# Mutating a minibinder against RadC

A phenylalanine on a loop marks one side of a binding site on the DNA repair protein RadC from Bacteroidota. Nearby lie a helix ending in asparagines and a second loop carrying aspartates. An 82-residue helical minibinder was modelled across this surface.

Target sequence: MEKLQDQISLYHVSEINVTYRPKFKASERPKVSTSKEVYDILFNNWDLDKIELLEQFKILLLNRANRVIGIYEVSSGGMAGTVADPKLIFSTALKACASSIILSHNHPSGNLKPSEADIVLTHKLKNAGSFLDIAVLDHLIMTSEGYYSFEDEGII

Starting binder: SDAEKIRRLLEGFERRYEEAREEQPSVAVLLLGNVQQYRRLLREAEESGDWEEYAAKADRRFPRVARLLEERGVDVEEIRGR

The predicted pose of the binder on its target:
């Protein structure tokens, strides 16, 4: 029998089982309230050998108390522009019972400015989330030295 | 050994996490994230057998994540185990 999961998993999607099996008590999950806190959590999760080499797109999954459920890597590999499949994002968010998500991707060059493609993608994902009652709270552009927050800059 | 290098850093993060978890939640969240990442490095080194590579990754990672802790007043040399 052919396994569909084997075709999907080239960038480790199938190895990330987003299951609702917390390894920590609910009180031990980090609560986020600032973009800096989000950056620090994502930076600690990032493969720092890659943050300056290739683009990766990740989402931070949050529950209704704004506590972190987990981080999911959506895509890896340097293509022109940012590509993130809404089907992968929202199927993962639904399986995790997330109430909201924060989008992120790194700019290996260190350039903090969002591209037009980044802005278009963010609006597309926010609209998709609204139909599922899953809020897209922010989009962080990650570099090794800092970040740009769509919410802080008023474009989300 | 290369395994001992990774484990020493992991144990340092674990100790400091246990100290911070009740009274310093913002520090504790970063420490827990580092515990998780260093456990992953150790596990991947075991699976691949590439101990030298993963020990080097652990060493390269430490100063970069330690800066975030230093910003919050953590003495990162306690984590190294001096």
């Amino acid at each position: 029998m052919e396994k569909l999961q084997d075709q999907i998993s080239l960038y480790h999607v199938s190895e990330i089982n987003v299951t609702y099996r917390p390894k920590f008590k609910a009180s031990e999950r980090p609560k986020v309230s600032t973009s800096k806190e989000v950056y620090d959590i994502l930076f600690n999760n990032w493969d720092l050998d890659k943050i300056e080499l290739l683009e990766q797109f990740k989402i931070l999954l949050l529950n209704r108390a704004n506590r972190v459920i987990g981080i999911y890597e959506v895509s890896s590999g340097g293509m022109a522009g940012t590509v993130a499949d809404p089907k992968l994002i929202f199927s993962t968010a639904l399986k995790a019972c997330a109430s909201s998500i924060i989008l992120s991707h790194n700019h290996p060059s260190g350039n903090l400015k969002p591209s037009e493609a980044d802005i278009v993608l963010t609006h597309k994902l926010k609209n998709a989330g609204s139909f599922l009652d899953i809020a897209v709270l922010d989009h962080l552009i990650m570099t090794s030295e800092g970040y740009y927050s769509f919410e802080d800059e008023g474009i989300i | 050994s290369d395994a001992e290098k990774i484990r020493r850093l992991l144990e340092g993060f674990e100790r400091r996490y246990e100290e911070a978890r009740e009274e310093q939640p913002s520090v504790a969240v970063l420490l827990l994230g580092n515990v998780q990442q260093y456990r992953r490095l150790l596990r991947e080194a075991e699976e691949s057998g590439d101990w030298e590579e993963y020990a080097a990754k652990a060493d390269r990672r430490f100063p970069r994540v330690a800066r975030l802790l230093e910003e919050r007043g953590v003495d990162v040399e306690e984590i190294r185990g001096r």

All structures here were computed, and every verdict on binding comes from a prediction of the interface rather than a measurement. Each design added mutations to the best design so far, and they were carried forward only if it ranked better.

## Design 1: Q37F and R64G

Q37F with R64G ranked far worse than the start. On the binder's second helix, Q37 had touched target N45. On the third, R64 had lain against target F43 and L48, hydrogen-bonded to the L48 backbone and formed a salt bridge with E52. The variant could not be placed reliably. Glycine removes the side chain and can loosen a helix, but either mutation could be responsible.

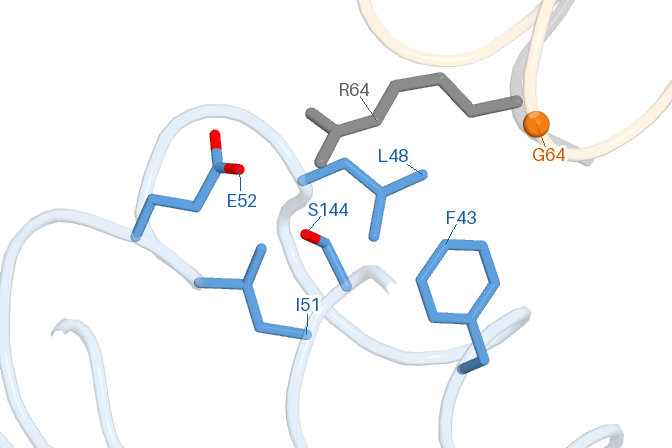
R64G laid onto the earlier pose near target F43, L48 and E52, with the old side chain gray, the new one orange and target residues blue. The close-ups each come from a single predicted structure, whose polar contacts are dashed; the description keeps to bonds found in a majority of the models.

## Design 2: V29T and R60A

The pair V29T and R60A also ranked far worse, and its binding mode was uncertain. Binder V29 had rested against target P30 and I41, while R60 paired with target D49. Threonine brings a hydroxyl to a nonpolar patch and alanine cannot form a salt bridge, so both are plausible causes.

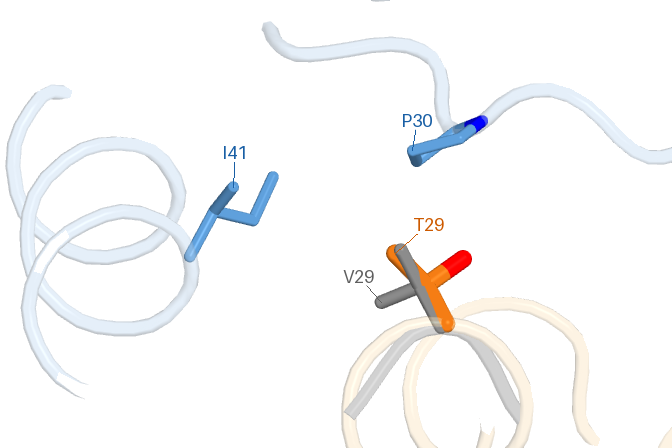
V29T overlaid on the earlier pose beside target P30 and I41.

## Design 3: R61W

With R61W alone, the design ranked far worse. From the third helix, binder R61 had donated hydrogen bonds to the backbone of target N44 and W46. No dependable pose emerged with tryptophan, whose rigid ring probably cannot reproduce arginine's reach toward those carbonyls.

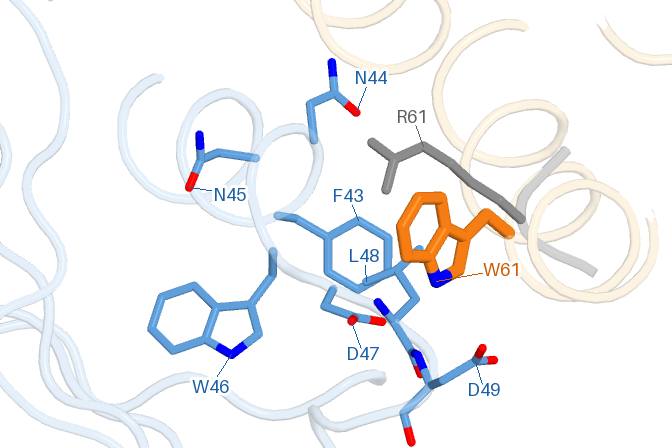
R61W superimposed on the earlier pose along target F43 to D49.

## Design 4: L30K and R60K

L30K and R60K together ranked far worse, leaving the placement unresolved. Binder L30 had leaned on target D40 and made a backbone hydrogen bond with N44. Lysine preserves the charge that R60 offered target D49, so the change at 30 looks more drastic, though neither was tested alone.

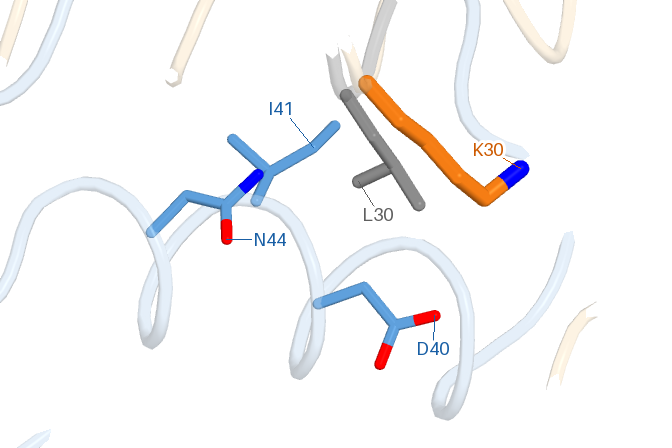
L30K laid onto the earlier pose near target D40, I41 and N44.

## Design 5: L32A

L32A produced a design that ranked far worse. Binder L32, on the second helix, had met the loop phenylalanine, target F24. Alanine is probably too short to cover that ring, and the prediction no longer settled on a clear complex.

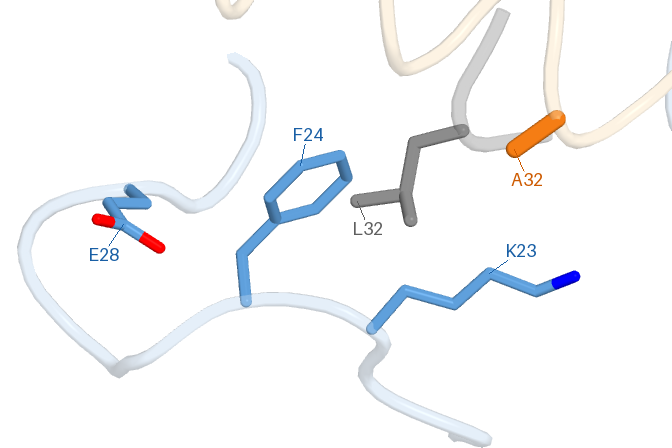
L32A beside target K23, F24 and E28.

## Design 6: Q36L

The Q36L variant ranked far worse. Binder Q36 had also touched target F24, but the binder now adopted a different pose, with L36 against target I119, V120 and H123. The added nonpolar surface may have favored a competing patch, so these contacts say little about the original site.

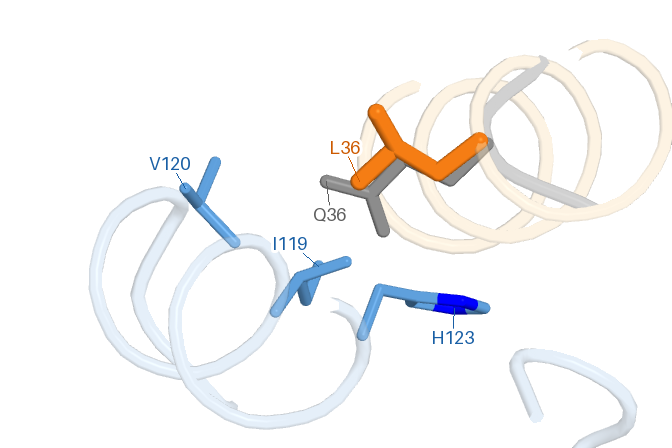
Q36L near target I119, V120 and H123, with the old binder laid onto the new pose.

## Design 7: K57E and R61W

Combining K57E with R61W ranked far worse and gave no trustworthy pose. Binder K57 had formed salt bridges with target D47 and D49, which glutamate would be expected to repel. However, R61W had already ranked far worse by itself, so the effect of K57E remained unknown.

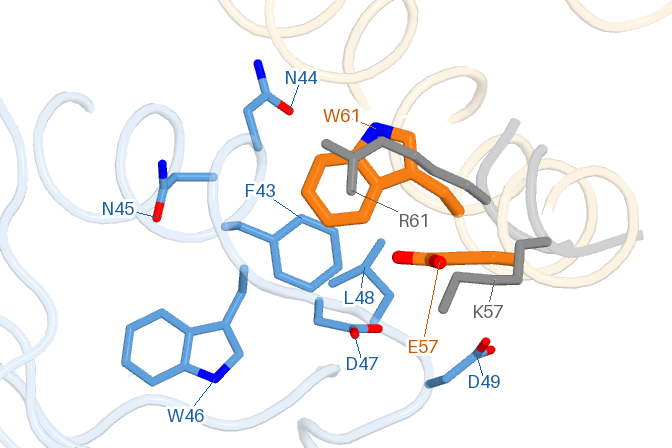
R61W and K57E overlaid on the earlier pose near target N44, W46, D47 and D49.

## Design 8: V29P

V29P ranked far worse as well. Binder V29's contact with target P30 and I41 gave way to an uncertain complex. Proline lacks a backbone NH and may distort the second helix. This result and design 2 are both consistent with a preference for valine's nonpolar, branched shape.

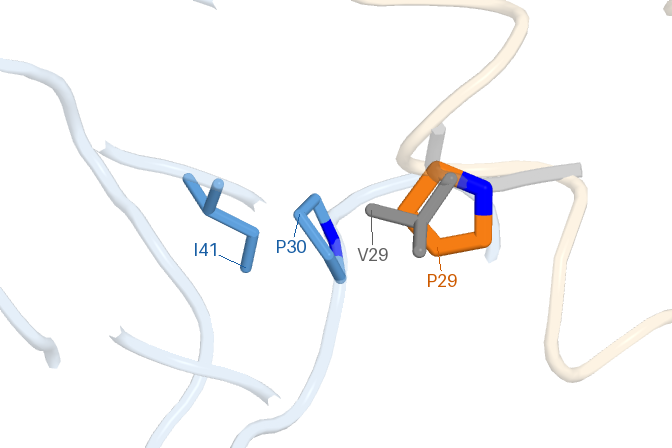
V29P superimposed on the earlier pose beside target P30 and I41.

## Design 9: R72F

After R72F, the design ranked far worse and could not be positioned with confidence. Binder R72, on the third helix, had formed a salt bridge with target D40 while sitting near the like-charged K36. The bridge apparently mattered more than relief of that repulsion.

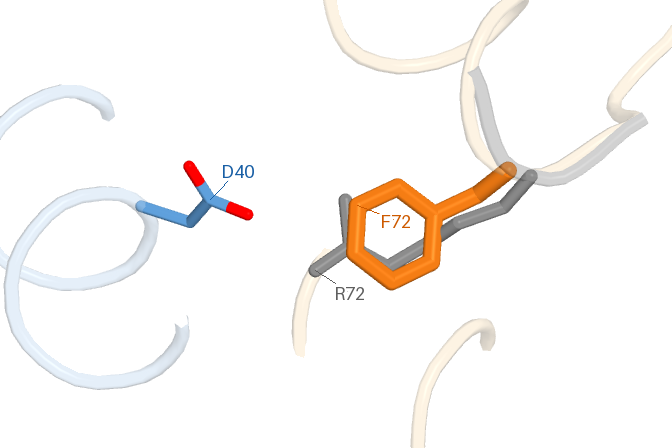
R72F laid onto the earlier pose next to target D40.

## Design 10: E71Q

E71Q ranked far worse. Binder E71 had paired with target K36, close to the like-charged D40. Glutamine keeps the shape but drops the charge, yet the pose became unreliable. The lost salt bridge may have contributed, although the contacts hardly explain so large an effect.

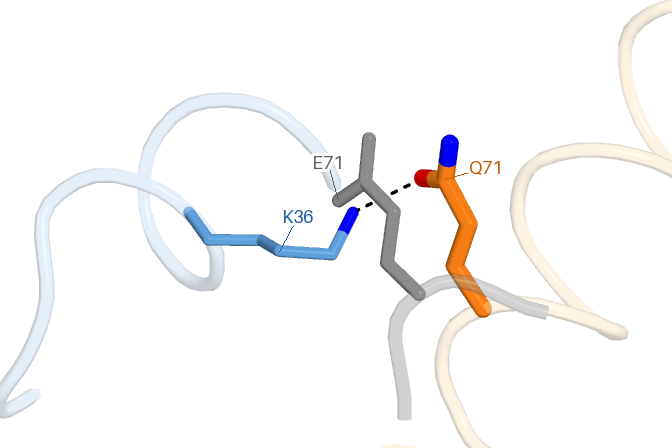
E71Q beside target K36.

## Design 11: L30Y and R61E

A design carrying L30Y and R61E ranked far worse, with no well-defined binding mode. Tyrosine may crowd the place binder L30 held by target D40 and N44. Glutamate at 61 cannot donate hydrogen bonds to the backbone of target N44 and W46. The two effects could not be separated.

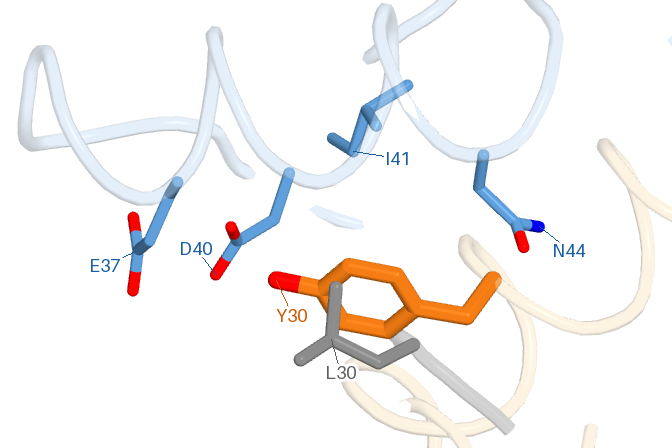
L30Y near target E37, D40, I41 and N44.

## Design 12: K57M

K57M ranked far better and became the best design so far. Binder K57's salt bridges with target D47 and D49 were replaced by methionine lying against D49. Elsewhere, binder P25 came up against target E28 and P30, and binder V29 reached target Y20, while L30 lost its backbone hydrogen bond with target N44.

Exposed salt bridges often contribute little because water competes for both charges. The neutral, flexible methionine may have let the whole binder seat more favorably.

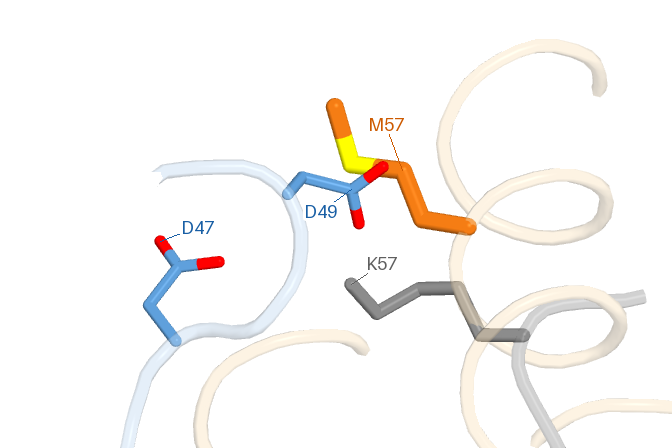
K57M beside target D47 and D49.

## Design 13: Y17F and V65M

Adding Y17F and V65M ranked far worse than K57M alone, and confidence in the pose was lost. Y17, on the binder's first helix, had touched target F24, and V65, on the third, had sat against target F43 and N44. The missing hydroxyl or the longer methionine could have disturbed the fit.

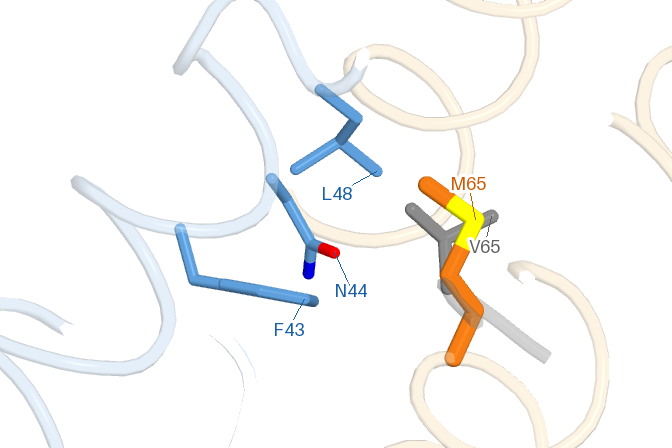
V65M near target F43, N44 and L48.

## Design 14: R64L and L68N

R64L with L68N ranked better than the K57M design, and both were carried forward. Binder L64 kept contact with target L48 but gave up arginine's contact with F43, its backbone hydrogen bond and its salt bridge with E52. Binder N68 still touched target F43 and now hydrogen-bonded to D40, which leucine had only rested against, and to N44.

Binder Q37 also gained a hydrogen bond to target D47, and R40 a salt bridge with D49. Binder V29 and L32 lost touch with target Y20, and L32 with P22. Leucine plausibly suits its nonpolar neighbor and asparagine its polar ones, but neither can be credited alone.

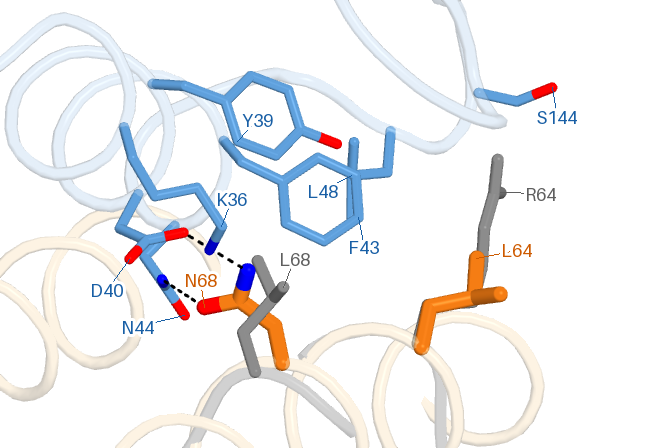
L68N and R64L near target D40, F43, N44 and L48.

## Design 15: L41F and N68D

L41F plus N68D ranked far worse than design 14 and yielded no reliable complex. Binder L41 had only grazed target D49. Aspartate at 68 would lose asparagine's donor group and put a negative charge beside target D40. That is a likely cause, though the bulkier F41 may have contributed.

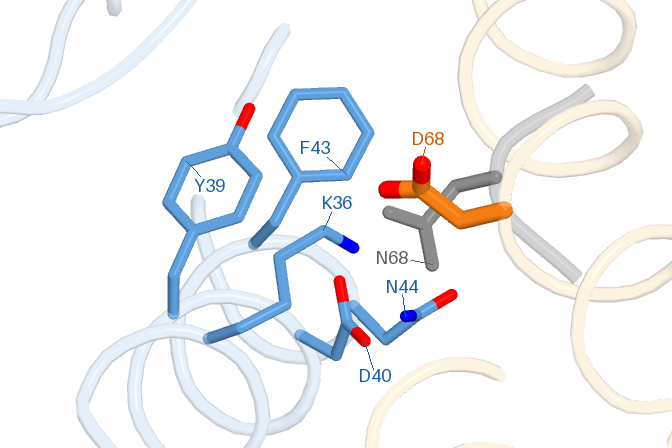
N68D overlaid on the earlier pose near target D40, F43 and N44.

## Design 16: M57F

M57F ranked about level with design 14 and was not kept. Like methionine, binder F57 lay against target D49, suggesting that this position accepts different nonpolar shapes. Binder E44 gained a salt bridge with target K50 but approached the like-charged D49, and binder L32 lost contact with target F24.

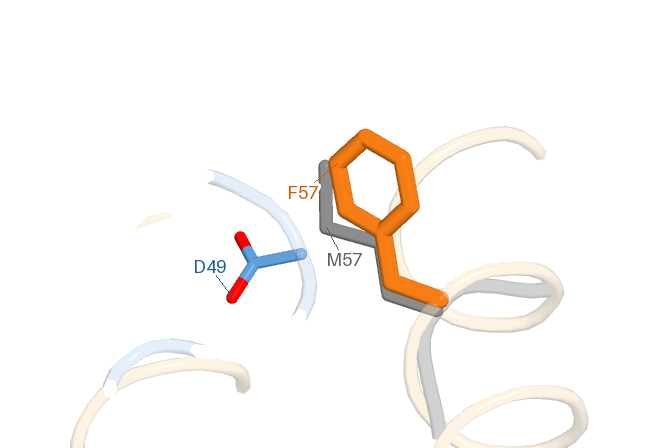
M57F beside target D49.

## Design 17: Q36Y and L69Y

Q36Y with L69Y left the ranking essentially unchanged, so neither was retained. Binder Q36 had by now been hydrogen-bonding to target N45, whereas Y36 found no consistent partner. Binder L69 had just brushed target N44, and Y69 hydrogen-bonded to it. Binder V65 gained contact with target F43 and N44, N68 lost F43, and binder E44 neared target D49. Gains and losses may have cancelled.

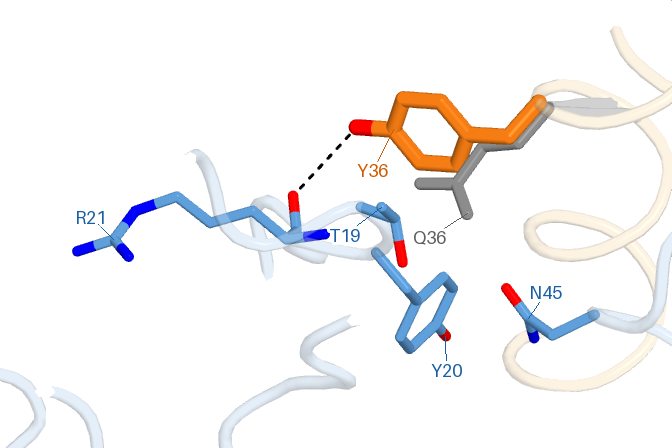
Q36Y near target T19, Y20, R21 and N45.

## What the predictions favor

The best design overall was design 14, carrying K57M, R64L and L68N. It ranked far better than the start and had a confidently predicted interface.

Final binder: SDAEKIRRLLEGFERRYEEAREEQPSVAVLLLGNVQQYRRLLREAEESGDWEEYAAMADRRFPLVARNLEERGVDVEEIRGR

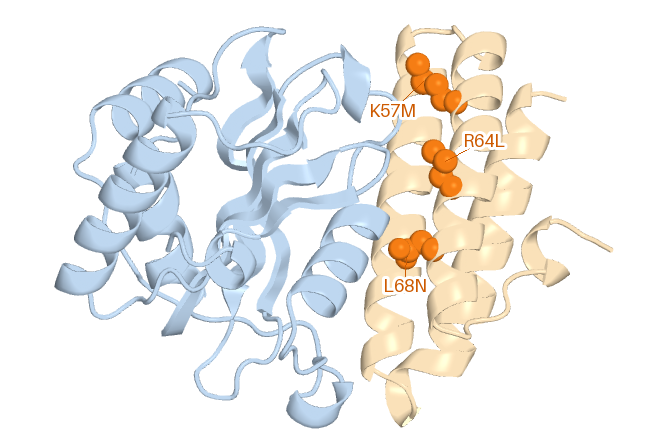
The final complex, with the target pale blue, the binder pale orange and the side chains that differ from the start as orange spheres.

The predictions favor nonpolar binder residues over the target's nonpolar patches: V29 against P30 and I41, L32 against F24, and L64 against L48. An uncharged methionine or phenylalanine at binder position 57 suited the edge of target D49, while binder R40 supplied salt bridges to D47 and D49.

Around the target's asparagines, the models favor hydrogen-bond donors. Binder R61 reached the backbone of target N44 and W46, N68 linked D40 and N44, and N34, Q36 and Q37 engaged N44 or N45. Farther out, binder R21 paired with target E28, and R72 with target D40.

The clearest changes to avoid, each far worse alone in the starting binder, were proline at 29, alanine at 32, leucine at 36, tryptophan at 61, glutamine at 71 and phenylalanine at 72. Acidic residues at 57, 61 or 68 and replacements for L30 also look unfavorable, although they were tested only alongside other mutations.